Computed binder substitutions on a neogenin fibronectin type III domain

The target is a single domain of human neogenin, a cell-surface receptor for netrins and repulsive guidance molecules. It has the fibronectin type III fold, a compact sandwich of β-strands joined by loops. The binder is a 90-residue helical miniprotein. Both the structures and the outcomes described here are computed, so an experiment could well disagree with them.

Target, human neogenin domain: GSSGSSGEHAPATTGPLPSAPRDVVASLVSTRFIKLTWRTPASDPHGDNLTYSVFYTKEGIARERVENTSHPGEMQVTIQNLMPATVYIFRVMAQNKHGSGESSAPLRVETQPESGPSSG

Starting binder: QSVEEIYNKYIELLLKAPNKKAWRKIMKKAKKVKMSKKDRKKFKKMMVQFVLDLRKNEGYEGLAKFVAENLLNGGYGLTEEEIRILRANQ

Predicted starting complex, target first:
């Protein structure tokens, strides 16, 4: 891989990719935003140097959107501009210099209603 | 800069911040942002909703209390309903 071959013409970087981020949870669920937090992958544990991508979509919609962490080593993101009372599916992947690693399991989270009855 | 973009920026900063000192700095900066009177009213309304959202989530009680007190004491021109909402969970 490019990480180990100073004397060769390296192709696109090769080497071990990060495993899935651990313990992906929605630590805050709002009407129009969701904060996700997670822990570093078990392999390639340089959390300070990893970047992360959160892929998400409304349940039932194939097109995913992506939101990246702002700084290397951050293990949280707030996904904003969501619709109320709507189910979203989230997956998180880490990237290292070799590429994108394994995706976390899909996490299903429903945003809160804005004006629905609270007595139910 | 839309009011939605301003709101999104400042709630993200608050949610990342580690302590009350950081929260205070963030809200002082938010108060200085140039906005029309219409946009300032909308921003305030969105911030009241943010408090409600925080209150429904475990672990955010401190931030919710801080933002509520900041809004109540900050000269935002709150409506009577907004004041009632913010005081309801002192």
């Amino acid at each position: 891989g490019s990480s180990g071959s100073s004397g060769e013409h390296a192709p696109a970087t090769t080497g071990p990719l990060p495993s899935a981020p651990r313990d992906v949870v929605a630590s805050l669920v709002s009407t129009r935003f969701i904060k996700l937090t997670w822990r570093t992958p078990a392999s390639d544990p340089h959390g300070d140097n990893l970047t992360y991508s959160v892929f998400y979509t409304k349940e039932g919609i194939a097109r995913e959107r992506v939101e990246n962490t702002s700084h290397p080593g951050e293990m949280q993101v707030t996904i904003q501009n969501l619709m109320p009372a709507t189910v979203y599916i989230f997956r998180v992947m880490a990237q290292n210099k070799h590429g994108s690693g394994e995706s976390s399991a899909p996490l299903r989270v429903e945003t809160q209603p804005e004006s629905g009855p609270s007595s139910g | 800069q839309s009011v939605e973009e301003i709101y999104n920026k400042y709630i993200e900063l608050l949610l990342k911040a580690p302590n009350k000192k950081a929260w205070r700095k963030i809200m002082k900066k938010a108060k200085k942002v140039k906005m029309s009177k219409k946009d300032r009213k909308k921003f305030k309304k969105m911030m009241v909703q943010f408090v409600l959202d925080l209150r429904k989530n475990e672990g955010y009680e401190g931030l919710a209390k801080f933002v509520a007190e900041n809004l109540l004491n900050g000269g935002y021109g709150l409506t009577e309903e907004e004041i009632r909402i913010l005081r309801a969970n002192q």

The site on the target combines strand residues S27, L28, V29, F33, K35, Q76, V77, T78 and Q80 with loop residues S30, T31, R32, E74, N81, Q112, P113, E114 and S115. Its greasy part is small, chiefly L28, V29 and F33. Around it lie polar side chains and a few charged ones: K35 and R32 are positive, E74 and E114 negative.

The starting binder meets this surface mainly with its first and third helices and the loop after the third. On helix 1, I11 and L15 rest against F33, K16 forms a salt bridge with E74, and N8 lies on Q80, bonding to it through its own backbone and also hydrogen-bonding to N81. L15 makes a backbone hydrogen bond to K35. On helix 3, F50 covers F33 and D53 hydrogen-bonds to S30. In the loop, N57 sits on L28 and hydrogen-bonds to the backbone of V29, while Y60 covers L28 and hydrogen-bonds to S27 and K35.

The first mutant carries E12D on helix 1. E12 has only a slight contact with the target's Q80. The substitution is predicted to be tolerated, with no real change in rank, so the starting design remains the running best. D12 lightly touches T78 as well as Q80. Both side chains are acidic, which probably explains why so little changes.

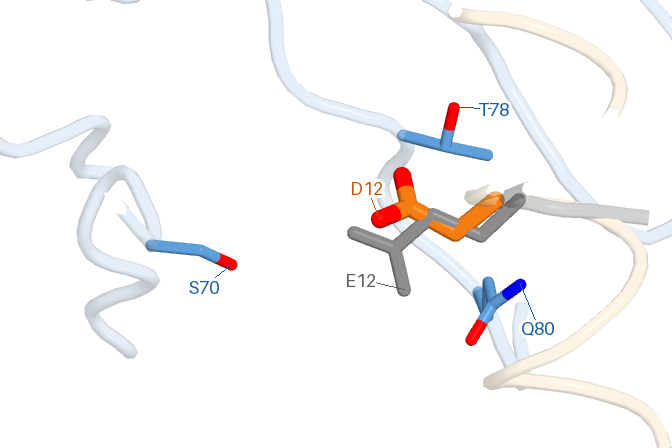
Close-up of E12D, with the old side chain in gray, the new one in orange and target residues S70, T78 and Q80 in blue. Dashes in these pictures mark polar contacts in a single prediction; some don't hold up in repeat predictions, and the text doesn't count them.

The next mutant combines Q49E on helix 3 with I85M on helix 5. Neither Q49 nor I85 has a lasting contact with the target. The pair ranks level with the running best, which stays in place. E49 still finds no stable partner, M85 only grazes P117, and Y60 loses its hydrogen bond to K35. With so little gained at either position, a neutral prediction is unsurprising.

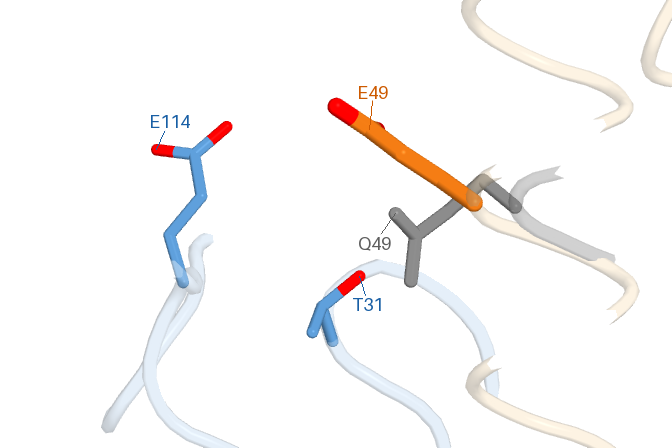
Close-up of Q49E, with target residues T31 and E114.

Two aromatic residues change together in Y7F plus F50Y. Y7, on helix 1, brushes F33, and F50, on helix 3, lies firmly against the same phenylalanine. This mutant comes out behind in the prediction, and the running best is kept. The model no longer gives a placement reliable enough for reading new contacts. The pair moves a hydroxyl group from position 7 to position 50, beside greasy F33, which may be unfavorable, but the two effects cannot be separated.

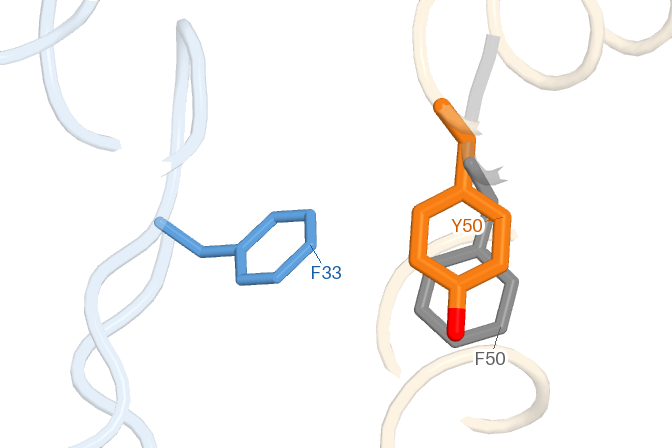
Close-up of F50Y, with target residue F33.

L15I changes the shape of a helix 1 side chain without changing its greasy character. L15 rests on F33 and makes a backbone hydrogen bond to K35. Predicted affinity stays essentially where it was, and the running best does not change. I15 keeps both interactions and adds packing against L28 and K35, while Y60 loses its hydrogen bond to S27. The gain and the loss may offset each other.

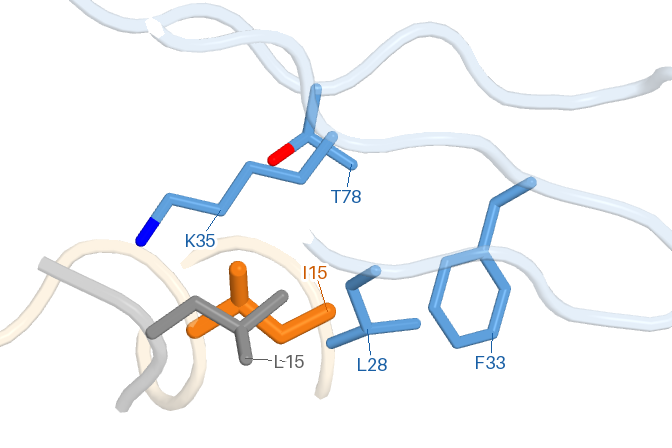
Close-up of L15I, with target residues L28, F33, K35 and T78.

L15V comes next, together with Q49E. In the running best, L15 still packs against F33 and bonds to K35 through its backbone, and Q49 still lacks a steady contact. The mutant ranks better and becomes the running best, carrying V15 and E49 forward. V15 packs on L28 and K35 and keeps the backbone bond, though it gives up F33. E49 now lightly touches T31, R32, E114 and S115, and Y60 loses its bond to S27. A negative charge near R32 could help, but the pair does not show which substitution matters more.

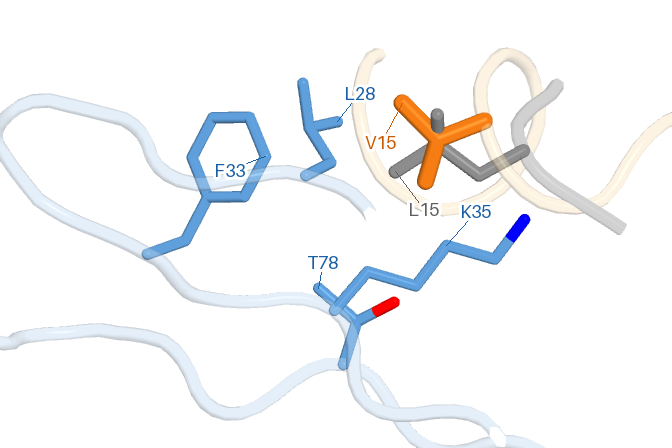
Close-up of L15V, with target residues L28, F33, K35 and T78.

The following mutant joins L54F on helix 3 with Y60Q in the loop. L54 makes slight contact with L28, whereas Y60 covers L28 and hydrogen-bonds to K35. The combination is predicted to be strongly damaging, so the running best stands. No trustworthy arrangement of the two proteins emerges, and the new contacts remain unknown. Glutamine lacks tyrosine's aromatic ring, a plausible loss over L28, but L54F may contribute as well.

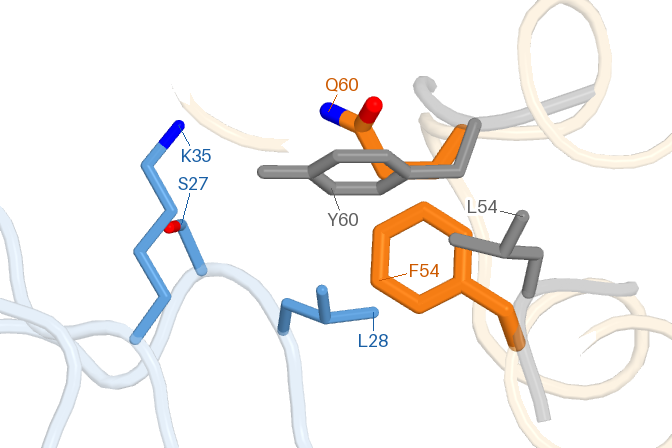
Close-up of L54F and Y60Q, laid onto the earlier design's pose, with target residues S27, L28 and K35.

D53N is a small substitution on helix 3. D53 packs on S30 and hydrogen-bonds to both S30 and T31. Its replacement ranks far worse, and the running best is retained. The predicted complex loses its definition, leaving no dependable contacts for N53. Asparagine is close to aspartate in size but carries no charge, so the negative charge itself is probably important here.

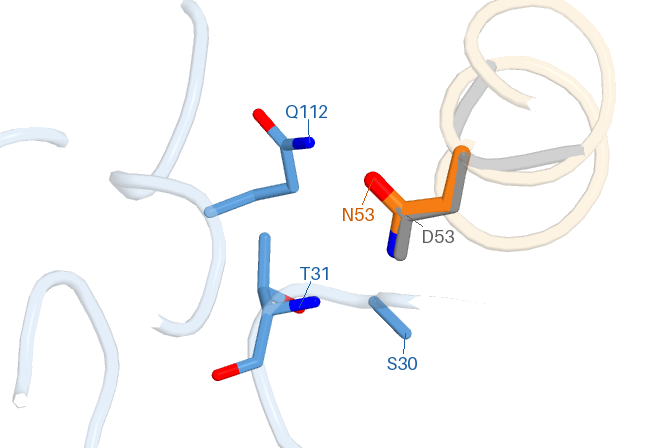
Close-up of D53N, laid onto the earlier design's pose, with target residues S30, T31 and Q112.

I11Y and K16N alter two positions on helix 1. I11 packs on F33, while K16 lies against Q76 and pairs its charge with E74. Predicted affinity decreases, and the running best holds. Y11 does find partners, packing on L28, S30 and F33 and hydrogen-bonding to S30, and N16 hydrogen-bonds to K35 and T78. E12 gains a bond to Q80 and N8 gains packing on F33, but N8 loses its backbone bond to Q80 and F50 loses its packing on F33. Uncharged N16 cannot replace the salt bridge to E74, a likely cost, although I11Y may share the blame.

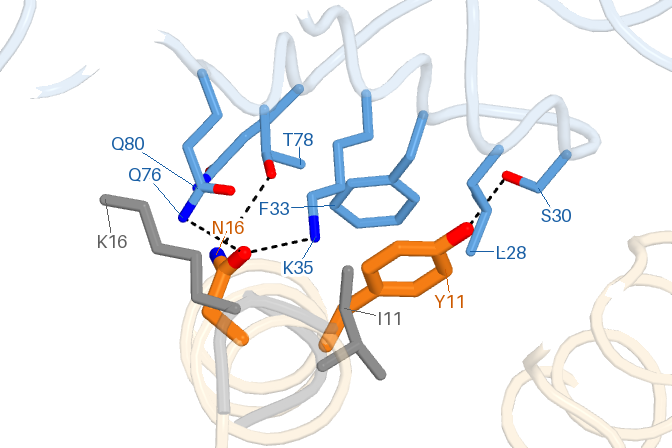
Close-up of I11Y and K16N, with target residues L28, S30, F33, K35, Q76, T78 and Q80.

E12D now returns, this time in a binder that has V15 and E49. Here E12 packs on T78. The mutant ranks far better than the running best and replaces it, so D12 is carried forward. D12 forms a hydrogen bond to T78, and K16 adds packing on V77. The shorter acid may be better placed for T78 in this setting; the contacts do not fully explain why the same substitution was neutral in the starting design.

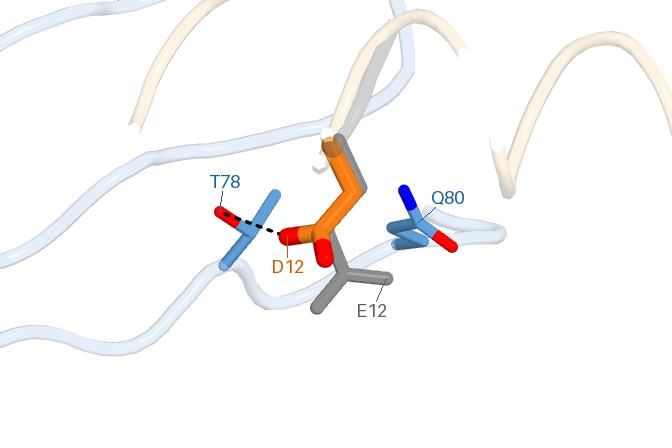
Close-up of E12D in the later design, with target residues T78 and Q80.

K45L swaps a charged side chain for a greasy one on helix 3, at a position where K45 has no steady contact with the target. The substitution is predicted to be advantageous, and L45 joins the running best. L45 does not reach the target either. Elsewhere, V15 gains packing on F33 and L54 settles against L28. Any benefit is therefore presumably indirect, perhaps through the binder's own packing, but the contacts do not establish how.

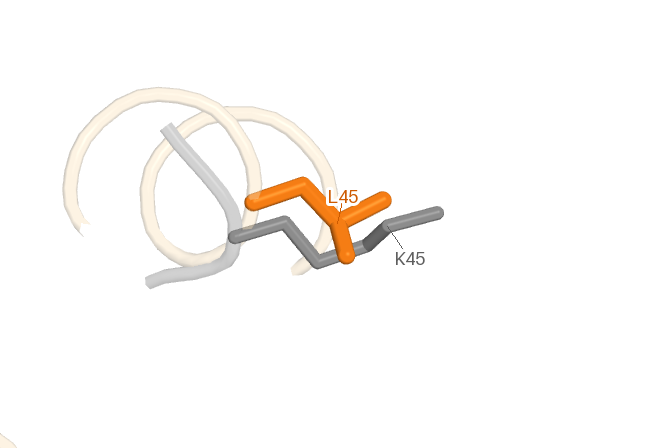
Close-up of K45L, with no target residue close enough to be drawn.

Neighboring residues on helix 3 change in D53S plus L54W. D53 packs on S30 and T31 and hydrogen-bonds to both, including the backbone of T31, while L54 packs on L28. This mutant falls far behind in the prediction, leaving the running best unchanged. Again the modelled complex is too uncertain to assign new contacts. Serine has no negative charge, which fits the result for D53N, but the much larger tryptophan could also be harmful.

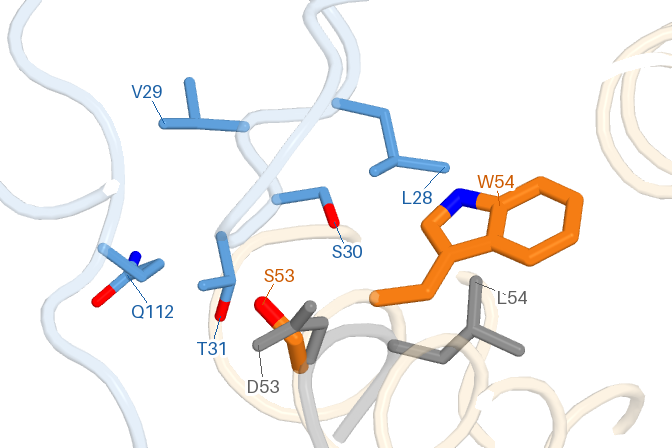
Close-up of D53S and L54W, laid onto the earlier design's pose, with target residues L28, V29, S30, T31 and Q112.

L52Y introduces an aromatic ring on helix 3, where L52 makes only marginal contact with S115. The computed ranking hardly moves, and the running best keeps L52. Y52 packs more fully on S115, and E49 gains packing on R32. Those additions bring no predicted advantage, and the contacts offer no clear reason why.

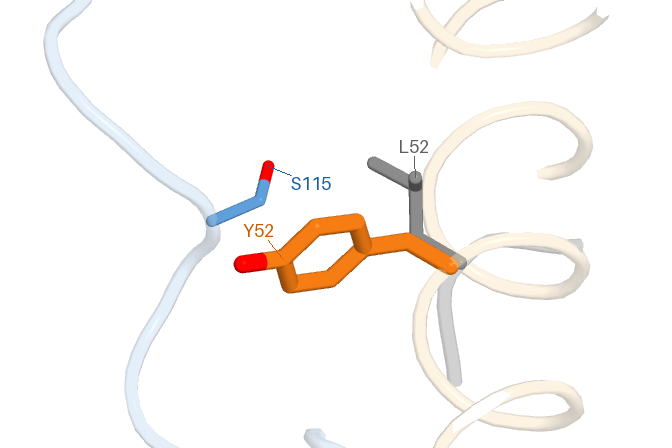
Close-up of L52Y, with target residue S115.

I11T and L14I come together on helix 1. I11 packs on F33, and L14 has no steady target contact. The mutant comes out ahead in the prediction, making T11 and I14 part of the running best. T11 still packs on F33, and I14 still has no lasting contact with the target. Threonine is smaller and more polar than isoleucine, yet evidently remains compatible with F33. The contacts do not explain the improvement or divide it between the two substitutions.

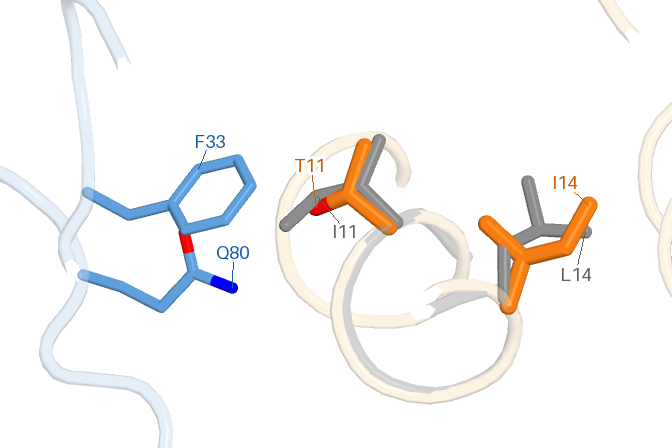
Close-up of I11T and L14I, with target residues F33 and Q80.

V15L puts the original residue back at position 15. V15 now packs on L28, F33 and K35 and makes a backbone hydrogen bond to K35. Restoring leucine is predicted to be severely damaging, and the running best retains V15. L15 keeps F33 and the backbone bond but loses its packing on L28 and K35. Nearby, T11 loses F33, and D12 loses both its packing on T78 and its hydrogen bond to it. Leucine is larger than valine and may disturb these neighbors, which differ from those in the starting design.

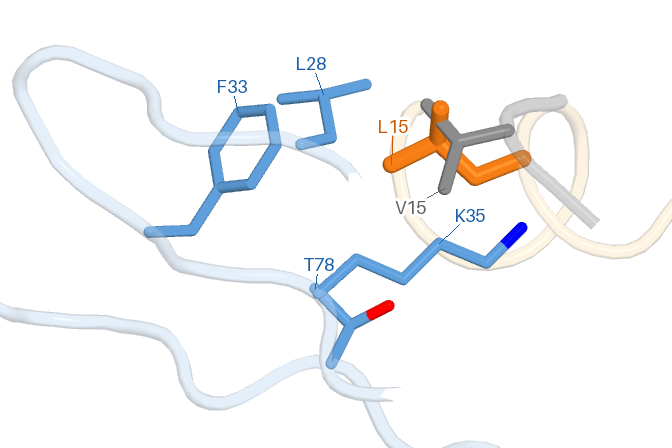
Close-up of V15L, with target residues L28, F33, K35 and T78.

Y7W on helix 1 is paired with N57V in the loop. Y7 lightly touches S30, R32 and F33. N57 packs on L28 and V29 and hydrogen-bonds to the backbone of V29. The pair ranks much worse than the running best, which is kept. With no well-defined complex, the new side chains cannot be given partners. Valine's side chain cannot hydrogen-bond, so losing the link to V29 is a likely part of the cost, but Y7W changes at the same time.

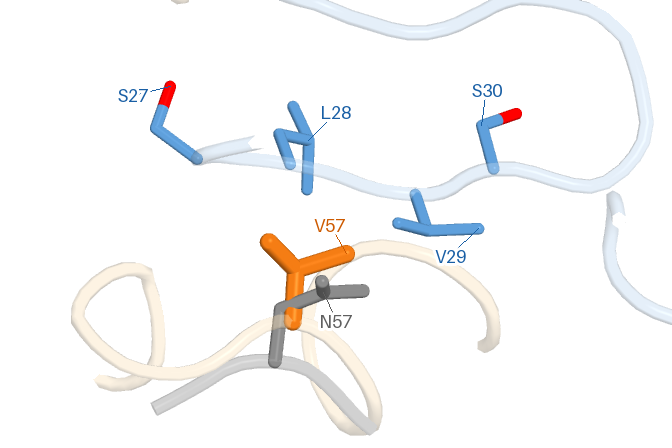
Close-up of N57V, laid onto the earlier design's pose, with target residues S27, L28, V29 and S30.

D53L and N57F replace two polar residues with greasy ones. D53 packs on and hydrogen-bonds to S30 and T31, also reaching the backbone of T31, and N57 packs on L28 and V29 while bonding to the backbone of V29. A large drop in predicted affinity follows, and the running best survives. The model offers no dependable position for either new side chain. Neither leucine nor phenylalanine can make side-chain hydrogen bonds, a probable handicap here, though the two losses cannot be weighed separately.

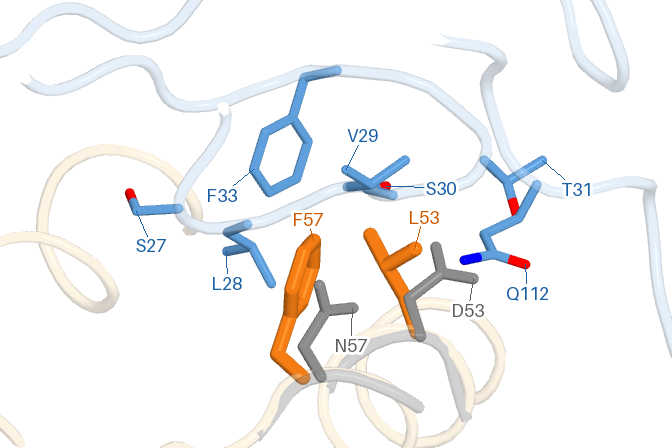
Close-up of D53L and N57F, laid onto the earlier design's pose, with target residues S27, L28, V29, S30, T31, F33 and Q112.

E49D and L52T shorten or shrink two side chains on helix 3. E49 packs on T31 and R32 and forms a salt bridge with R32, while L52 makes slight contact with S115. This mutant ranks worse, so the running best keeps E49 and L52. Neither D49 nor T52 holds a steady contact with the target. Aspartate has the right charge but a shorter reach, which may cost it R32; L52T could add to the loss.

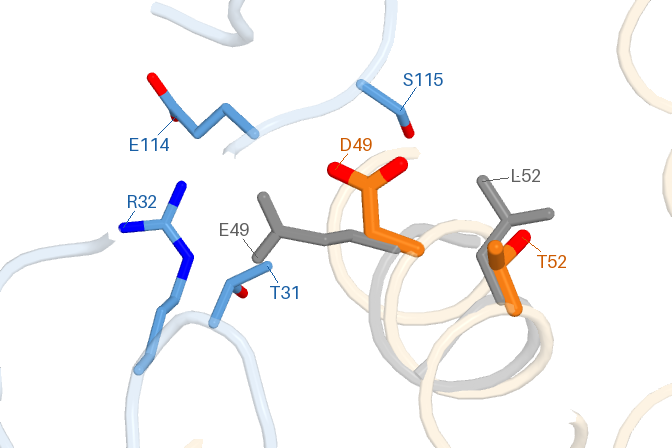
Close-up of E49D and L52T, with target residues T31, R32, E114 and S115.

L52E places an acid on helix 3 where L52 only skims S115. It is predicted to be tolerated, performing about as well as the running best without displacing it. E52 forms a hydrogen bond to S115. That bond seems to add little, perhaps because this position contributes only weakly to the interface.

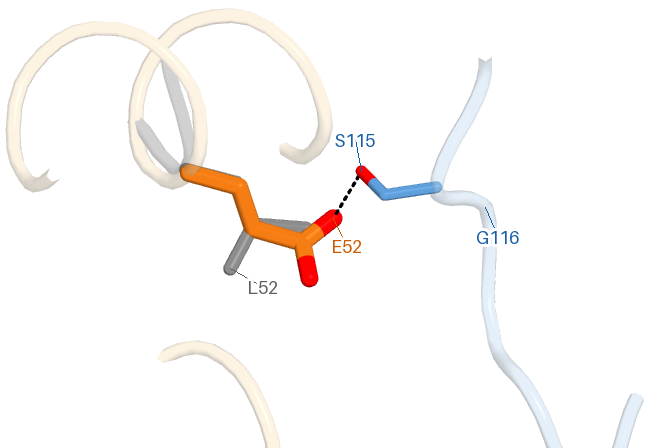
Close-up of L52E, with target residues S115 and G116.

Y7W now appears alone. Y7 makes light contacts with S30, R32 and F33. The substitution is predicted to be damaging, and the running best keeps Y7. W7 has no steady target contact, while I85 gains packing on P117. Tryptophan is bulkier than tyrosine and lacks its hydroxyl group, either of which may matter at this position.

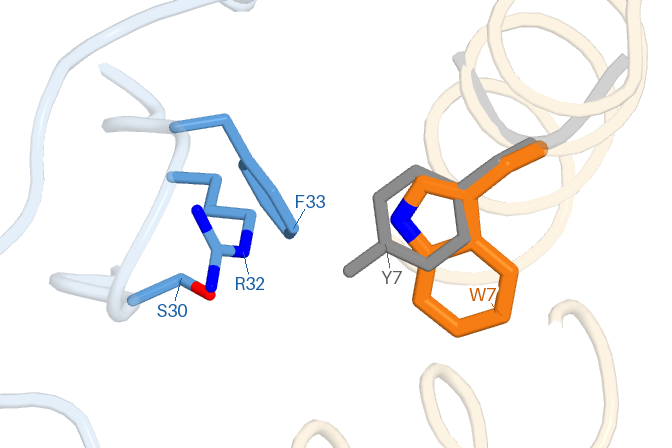
Close-up of Y7W, with target residues S30, R32 and F33.

The overall best is the design carrying I11T, E12D, L14I, L15V, K45L and Q49E. It ranks far better than the starting binder, and its interface is predicted with confidence, although whether it binds in reality is unknown.

Final binder: QSVEEIYNKYTDLIVKAPNKKAWRKIMKKAKKVKMSKKDRKKFKLMMVEFVLDLRKNEGYEGLAKFVAENLLNGGYGLTEEEIRILRANQ

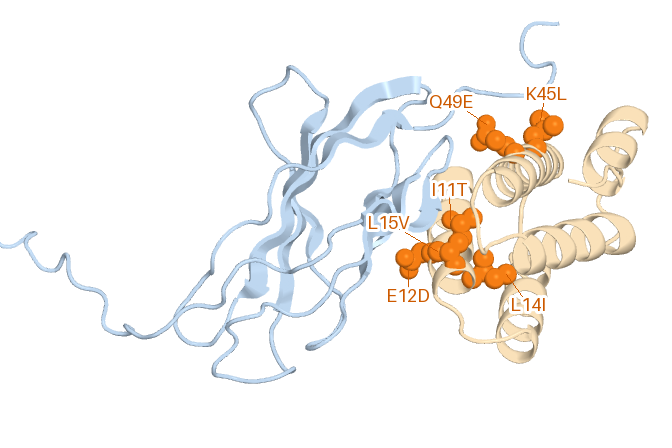
The whole final complex, with the target in pale blue, the binder in pale orange and the side chains that differ from the start shown as orange spheres.

What the predictions favor for this target is a compact greasy contact framed by well-matched polar and charged ones. On helix 1, position 15 favors valine, which packs on L28, F33 and K35; in the final setting, leucine is strongly disfavored. Position 12 favors aspartate, with its hydrogen bond to T78, although that advantage depends on the surrounding sequence. Threonine at position 11 is compatible with F33, but its benefit was never separated from that of L14I. Y7 is worth keeping despite its light contacts, since tryptophan alone is predicted to do harm. K16 suits E74 by charge, though its loss was seen only alongside I11Y.

On helix 3, D53 is the clearest requirement. Asparagine alone is predicted to be very damaging, and serine and leucine also fare badly in pairs, so a negative charge facing S30 and T31 looks essential. Glutamate at position 49 suits R32, and the shorter aspartate appears less suitable, with the caution that L52T accompanied it. F50 covers F33 and L54 covers L28; changes at both fared poorly, but only in combination. Position 52 is more permissive, accepting tyrosine or glutamate without a predicted gain. Leucine at position 45 helps in the prediction without touching the target, a reminder that useful substitutions can lie outside the interface.

In the loop, N57 offers packing on L28 and V29 together with a hydrogen bond to the backbone of V29. Greasy replacements fared badly, always with a second change. Since Y7W alone is less harmful than Y7W with N57V, the valine probably adds damage of its own. Y60 covers L28 and hydrogen-bonds to K35, so an aromatic residue with a hydroxyl group is the cautious choice, although its one replacement was also paired. The main things to avoid are removing the charge at D53, trading N57 for a greasy side chain, and assuming that more contacts must mean stronger predicted binding.